Side-chain replacements in a minibinder against a SpoIIAA-like protein

A tyrosine on one helix, with a tryptophan and prolines nearby, marks the binding site on the target, a SpoIIAA-like protein from Hymenobacter. Its partner here is a helical minibinder of 93 residues. All structures are computed, and every verdict on binding is calculated from them rather than measured.

Target sequence: MQNAPPAQLLALEDDQGSALAEYSIFPDEGLLCVRWHGHLTGAEIVKGVQQGSHWRDQFAYSLILNDKSDTSGDWSEALPWLQYEWLPLALEAGVKAMAYVFSPDRENRFASQTFVNALRPHMAIEVFEDLDLAMAWLRQQRCPENSRPAASFPEQ

Starting binder sequence: MSSSSSSSESLEEKLKRRRKVYKAVEKAKKELYRASQADGSLSREELIEMGLELMKKELAKEGITDFSEKKMKRIVKVMVNELEVAAASSSSQ

Here is the predicted structure of the unmutated complex.
């Protein structure tokens, strides 16, 4: 039985008290959404991912929406940490697809493209400018963990 | 990060250790990929064991001998997955 309410939310702030990231979990879809805000640095990316880790670990998910559309700034200094600290844990936890929504900011886009390229061997990943298209694509990648009817596509 | 058992380690020392770890990981990855290209008969298990040995070697060159075995194995599995994807792409082209 689906016992989760609509998405549970964790909202994080930067050191100035401004919005940094918002995590939403949709357990019936196996979906984690993260929406980033503001001018990002590598340190803020690492902080935002680390601060959410205990909360995220309480949930099963295989799909990620990673939304950078409301951000700017070069966060590429976080790339090695994401590749060698975050990614192995994410794969072990069962992440299999990510929809990535790019920022209009050029430096942010370059960091994002580098990250997407690094993830491509490990998961289904696509880049979008439109949040609705990103979500539609993710639903096609859906994992049967807790929202797929048992009779339609078992993976056991 | 077993060196963090000393609560007096500065932030700068922790960041320097992290950079040494990433340097070692990159070198081990390059060596594993080279070895896999030289011997296409290596199984997934053999590649993982080789990757672990390469990681230990490169970490030791950086003075790191207490890196978590569990974390090391996770990283090596990612390396081996990349190799398997690259091999499939080459075969299909």
């Amino acid at each position: 039985m689906q016992n989760a309410p609509p998405a549970q939310l964790l909202a994080l702030e930067d050191d100035q008290g401004s919005a940094l990231a918002e995590y939403s979990i949709f357990p019936d879809e196996g979906l984690l959404c993260v929406r980033w805000h503001g001018h990002l640095t590598g340190a803020e990316i690492v902080k935002g991912v680390q601060q959410g880790s205990h909360w995220r670990d309480q949930f099963a998910y295989s799909l990620i929406l990673n939304d950078k559309s409301d951000t700017s700034g070069d966060w590429s200094e976080a790339l090695p940490w994401l590749q060698y600290e975050w990614l192995p844990l994410a794969l072990e936890a069962g992440v299999k697809a990510m929809a990535y929504v790019f920022s209009p900011d050029r430096e942010n886009r370059f960091a994002s493209q580098t990250f997407v390229n690094a993830l491509r061997p490990h998961m289904a990943i696509e880049v979008f400018e439109d949040l609705d298209l990103a979500m539609a694509w993710l639903r096609q990648q859906r994992c049967p963990e807790n929202s797929r009817p048992a009779a339609s596509f078992p993976e056991q | 990060m077993s060196s963090s058992s000393s609560s007096s380690e500065s932030l700068e020392e922790k960041l320097k250790r992290r950079r040494k770890v990433y340097k070692a990981v990159e070198k081990a990855k390059k060596e594993l990929y080279r070895a896999s290209q030289a011997d296409g008969s290596l199984s997934r298990e053999e590649l993982i064991e080789m990757g672990l040995e390469l990681m230990k070697k490169e970490l030791a060159k950086e003075g790191i001998t207490d890196f978590s075995e569990k974390k090391m194995k996770r990283i090596v599995k990612v390396m081996v997955n990349e190799l398997e994807v690259a091999a499939a792409s080459s075969s299909s082209q």

In the starting model, the binder's first helix rests against the target's Pro80, Trp81 and Tyr84, while its third helix runs past Glu85, Pro88, Leu89 and Glu92 to a loop carrying His122. Each candidate makes one replacement in the binder and is compared with the parent sequence, the best design up to that point.

What follows from changing Val25 to Ala in the binder's first helix?

Prediction: Affinity is expected to rise greatly. Valine lies against the target's Tyr84, and alanine keeps that contact with only a methyl group. The smaller side chain probably lets the ring settle closer, and alanine also suits a helix better. This candidate becomes the parent sequence.

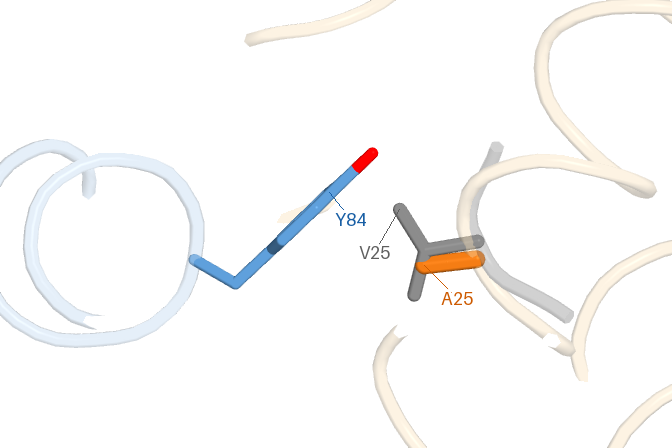
Val25 to Ala beside the target's Tyr84, with the old side chain in gray, the new one in orange and target residues in blue. The close-ups each come from a single predicted structure, whose polar contacts are dashed; the discussion ignores those that don't recur across predictions.

How does Lys71 to Tyr, in the third helix, fare?

Prediction: It is a poorer predicted binder. Lysine forms a salt bridge with the target's Glu85. Tyrosine leans on that glutamate and hydrogen bonds both to it and to the backbone of Tyr84, but these neutral contacts apparently do not make up for the charge pair. Lys71 stays.

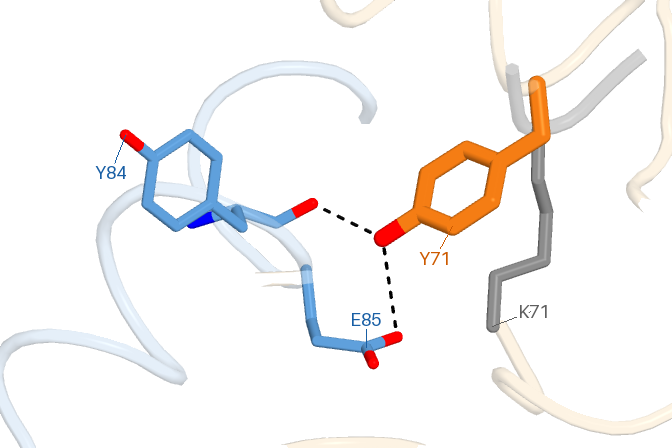
Lys71 to Tyr, with the target's Tyr84 and Glu85.

What is the effect of Lys73 to Leu, in the same helix?

Prediction: The replacement is predicted to be harmless but no real help. Neither side chain keeps in contact with the target, which may be why losing the charge matters so little. The parent sequence is unchanged.

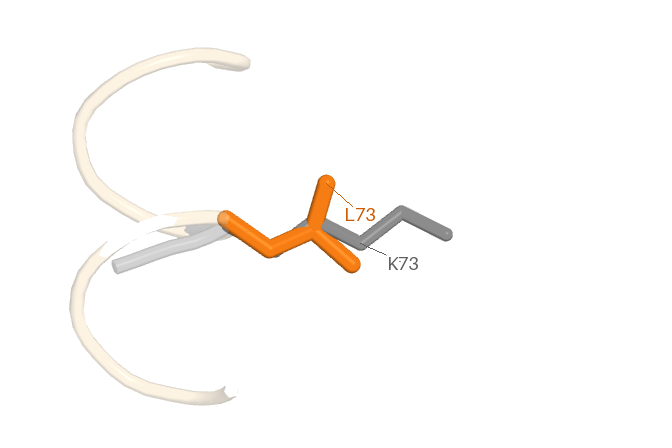
Lys73 to Leu, with no target residue near enough to draw.

What happens with Glu82 to Asp, farther along the third helix?

Prediction: Predicted affinity falls sharply. Glutamate both hydrogen bonds to the target's His122 and rests against it. Aspartate, one carbon shorter, keeps the bond but loses the packing, which suggests that length matters as well as charge. Glu82 is retained.

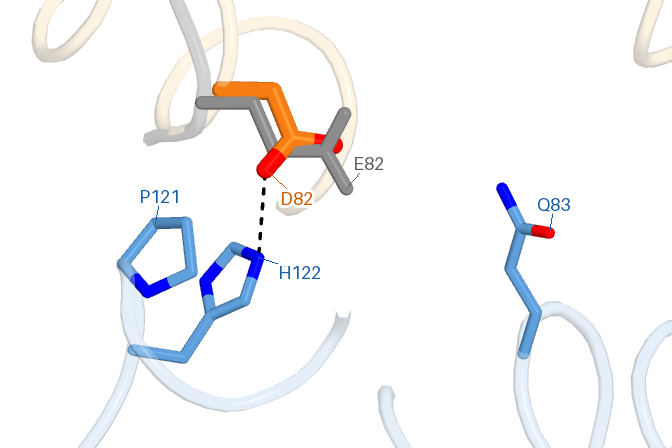
Glu82 to Asp, with the target's Gln83, Pro121 and His122.

Where does Lys29 to Leu, in the first helix, leave the design?

Prediction: It is expected to reduce affinity greatly. Lysine only grazes the target's Gln83 and Tyr84, and leucine makes no lasting contact. The binder's Glu26 also stops packing against Tyr84, so the cost may be partly indirect. Lys29 remains.

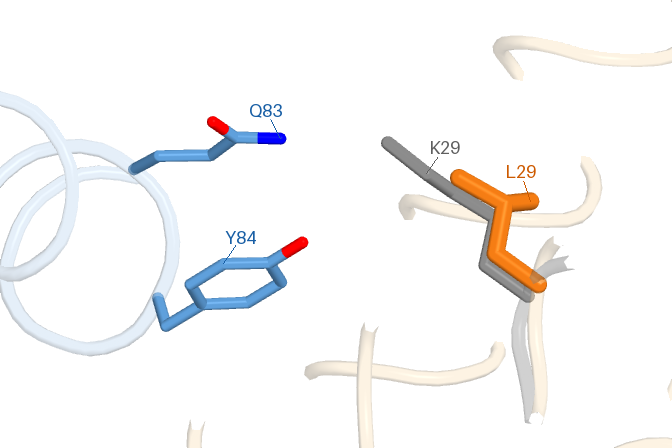
Lys29 to Leu, with the target's Gln83 and Tyr84.

What about Glu26 to Leu, a turn earlier?

Prediction: This is a far poorer predicted binder. Glutamate lies along the target's Tyr84 and hydrogen bonds to it. Leucine's side chain cannot form such a bond, and the model no longer places the binder reliably, so its new contacts are unknown. Glu26 is kept.

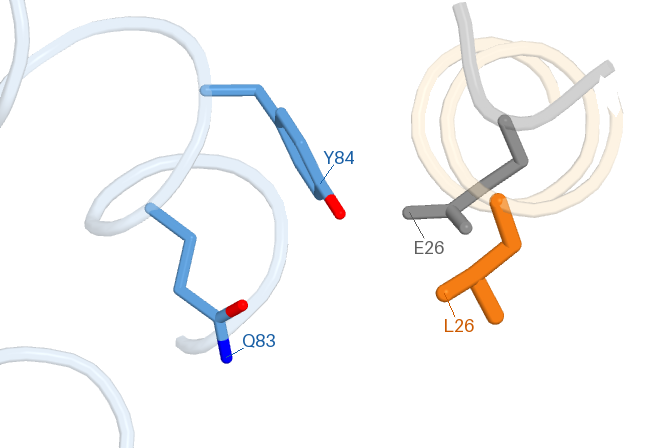
Glu26 to Leu, with the target's Gln83 and Tyr84.

How does the design respond to Met55 to Phe, in the second helix?

Prediction: Predicted affinity is about the same. Neither residue has a persistent contact with the target, and the binder seems to tolerate one hydrophobic side chain in place of the other. The replacement is not carried forward.

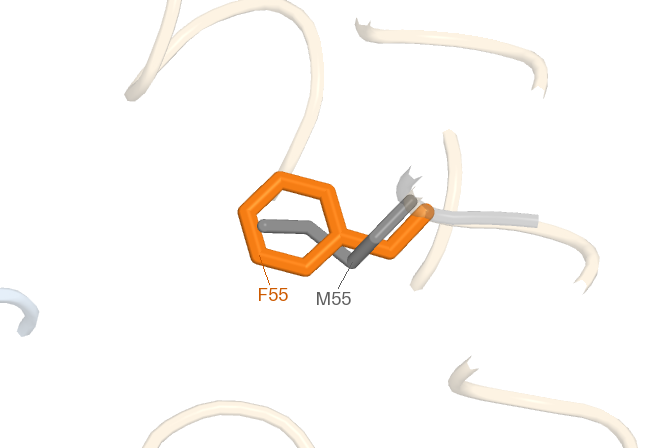
Met55 to Phe, with no target residue within drawing range.

What comes of Ile75 to Thr, in the third helix?

Prediction: The change is predicted to be very harmful. Both residues touch the target's Tyr84, and the binder's Arg74 even gains a contact with Pro88. The contacts alone do not explain the drop, though smaller, more polar threonine may be a weaker partner for the ring. Ile75 stays.

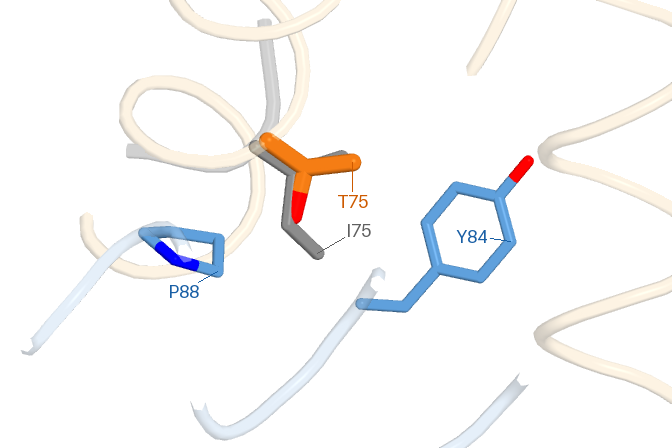
Ile75 to Thr, with the target's Tyr84 and Pro88.

What does Val78 to Asp, one turn onward, do?

Prediction: Expected affinity drops steeply. Valine sits against the target's Pro88, whereas the aspartate candidate has no dependable modelled placement. A charged group probably pays heavily for shedding water against this nonpolar patch. The parent sequence keeps Val78.

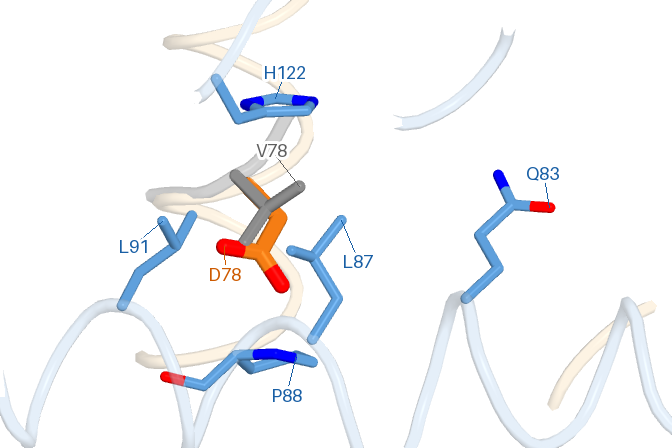
Val78 to Asp, laid onto the parent sequence's pose, with the target's Gln83, Leu87, Pro88, Leu91 and His122.

How does Val85 to Ile, late in the third helix, compare?

Prediction: It is expected to reduce affinity. Valine and isoleucine both meet the target's Pro121, so the extra carbon brings no new partner and may simply fit less well. Val85 is retained.

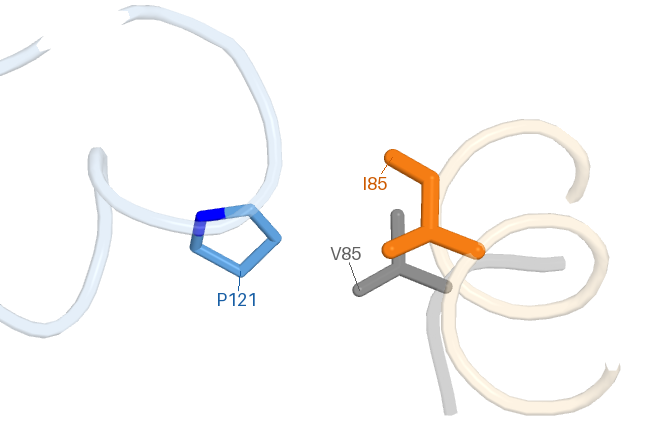
Val85 to Ile, with the target's Pro121.

What is the result of Ala25 to Arg, in the first helix?

Prediction: Arginine makes a much poorer predicted binder. Alanine fits against the target's Tyr84, but with this long, charged side chain the binder's position becomes uncertain. Together with the valine result, this suggests there is little room beside the ring. Ala25 remains.

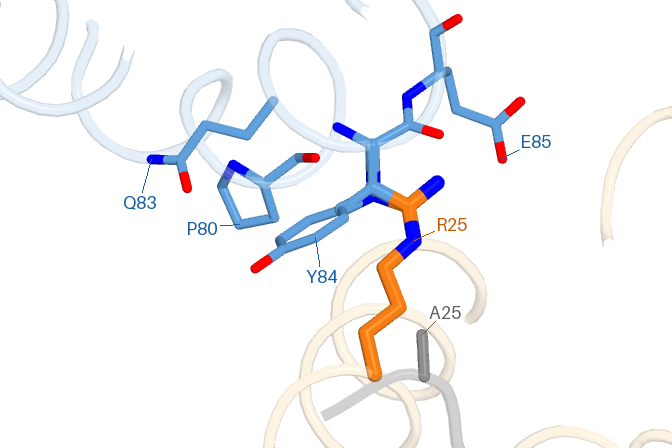
Ala25 to Arg, with the target's Pro80, Gln83, Tyr84 and Glu85.

What happens with Glu82 to Met, in the third helix?

Prediction: The replacement is predicted to be strongly harmful. Methionine preserves glutamate's packing against the target's His122 but not its hydrogen bond, and the binder's Val85 loses touch with Pro121. Length without the acidic tip seems insufficient, and Glu82 stays.

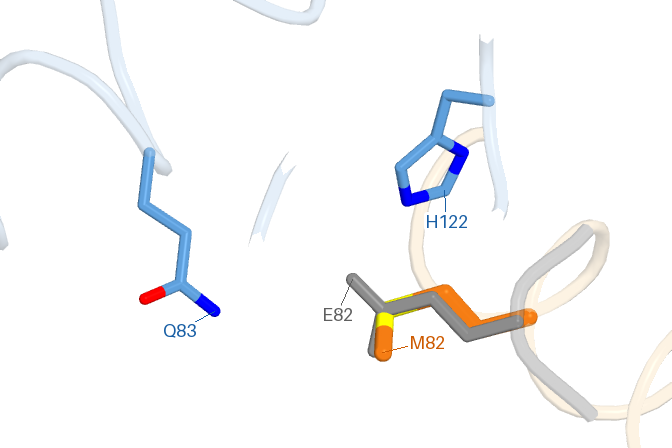
Glu82 to Met, with the target's Gln83 and His122.

And Glu82 to Phe?

Prediction: Predicted affinity again falls a long way. Phenylalanine rests on the target's Pro121 and gives up both the bond and the packing with His122. An aromatic contact with proline appears to be a poor exchange, and the parent sequence stands.

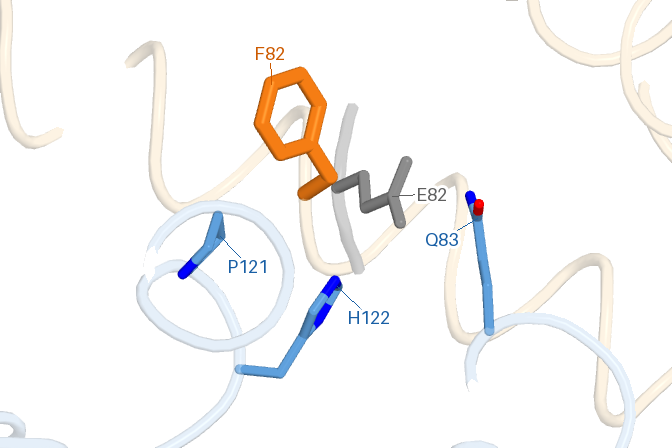
Glu82 to Phe, with the target's Gln83, Pro121 and His122.

How does Glu26 to Met, in the first helix, turn out?

Prediction: It is expected to reduce affinity severely. Glutamate's bond and packing with the target's Tyr84 give way to a complex that cannot be modelled with confidence. Methionine has a similar reach, so the missing carboxylate is the likely problem, as with leucine. Glu26 is kept.

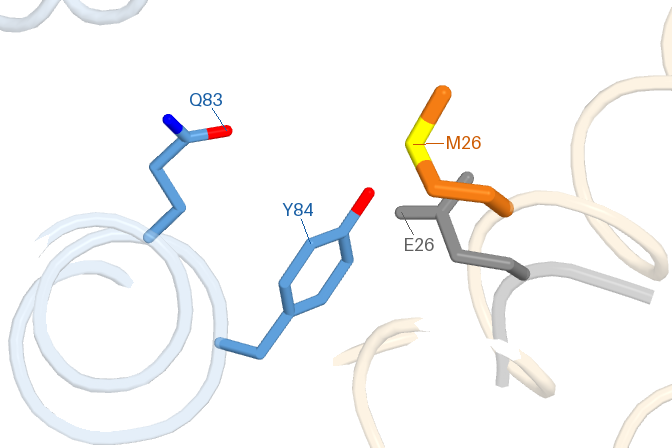
Glu26 to Met, with the target's Gln83 and Tyr84.

What follows from Val85 to Leu, in the third helix?

Prediction: This candidate is a far poorer predicted binder. Leucine touches the target's Pro121 just as valine does, so the contacts leave the loss unexplained. Both larger side chains trail valine, hinting at a limit on size. Val85 stays.

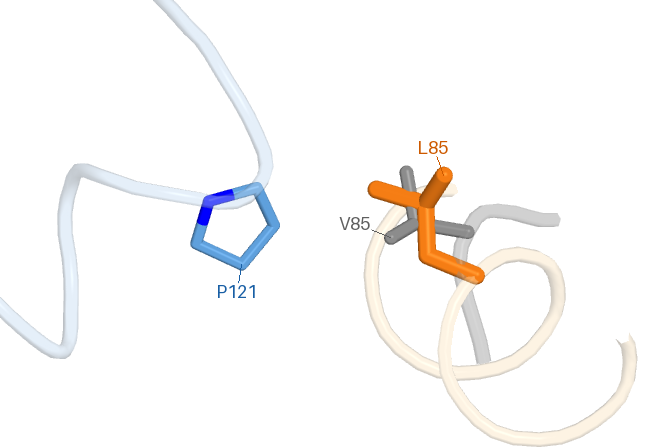
Val85 to Leu, with the target's Pro121.

What is the effect of Arg18 to His, in the first helix?

Prediction: The replacement is expected to enhance affinity. Arginine rests on the target's Trp81, while histidine nestles against Pro80, Trp81 and Glu85 and hydrogen bonds to Glu85. The binder shifts, bringing its Leu11 and Leu15 onto the target's Ala43 and its Arg19 into a salt bridge with Glu77. Meanwhile the binder's Tyr22 leaves Trp81 and Glu85, and its Glu26 no longer packs against Tyr84. The compact ring plausibly lets the early part of the helix draw closer. This candidate becomes the parent sequence.

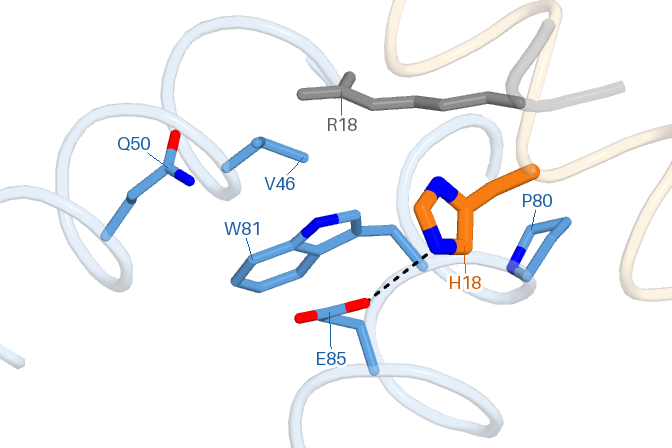
Arg18 to His, with the target's Val46, Gln50, Pro80, Trp81 and Glu85.

How does Glu82 to Asp fare with His18 in place?

Prediction: Predicted affinity falls sharply. In this parent sequence, glutamate lies against the target's Pro121 and His122 without a steady hydrogen bond. Aspartate bonds to His122 but loses that packing, and renewed packing of the binder's Glu26 on Tyr84 does not compensate. Across the variants at position 82, glutamate's combination of reach and an acidic tip seems to suit the loop best, and it is retained.

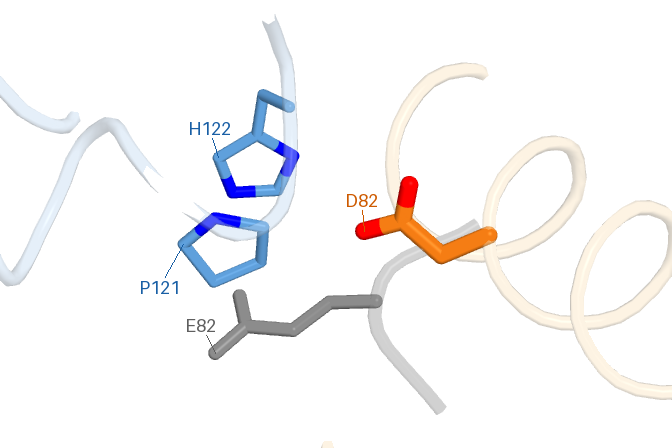
Glu82 to Asp in the His18 design, with the target's Pro121 and His122.

The best design overall carries Val25 to Ala and Arg18 to His. It is a far better predicted binder than the starting design, and its interface is modelled with confidence.

Final binder sequence: MSSSSSSSESLEEKLKRHRKVYKAAEKAKKELYRASQADGSLSREELIEMGLELMKKELAKEGITDFSEKKMKRIVKVMVNELEVAAASSSSQ

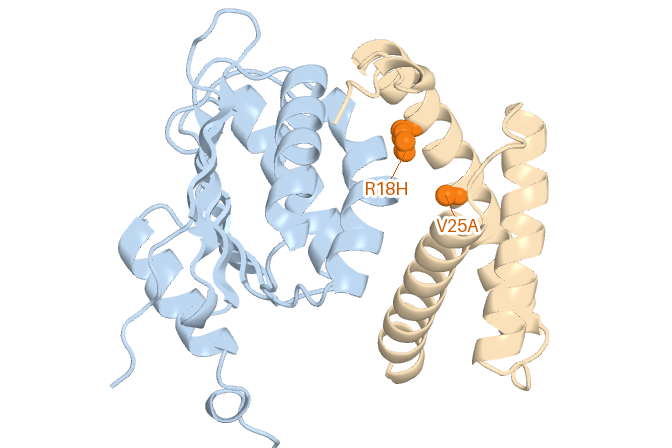
The final complex, with the target in pale blue, the binder in pale orange and the replaced side chains as orange spheres.

Against this target, the predictions favor a close fit around Tyr84, made by a small alanine at binder position 25, a hydrogen-bonding glutamate at 26 and a hydrophobic isoleucine at 75, with Lys29 kept alongside. They favor a compact, polar histidine at 18 against the target's Pro80, Trp81 and Glu85, and a positive charge at 71 to pair with Glu85. Nonpolar valine at 78 suits the target's Pro88 and Leu91, and the loop bearing Pro121 and His122 is best served by glutamate at 82, with valine at 85.

Other binder residues contribute modelled contacts but are untested: Leu11 and Leu15 around the target's Ala43, Lys14 at Gln50 and Trp81, Tyr22 at Pro80 and Tyr84, and Arg19 and Arg74 in salt bridges with Glu77 and Glu92. The predictions argue against extra bulk at 25 or 85, hydrophobic substitutes at 26, 29 or 82, a shorter acid at 82, and polar or charged groups at 75 or 78.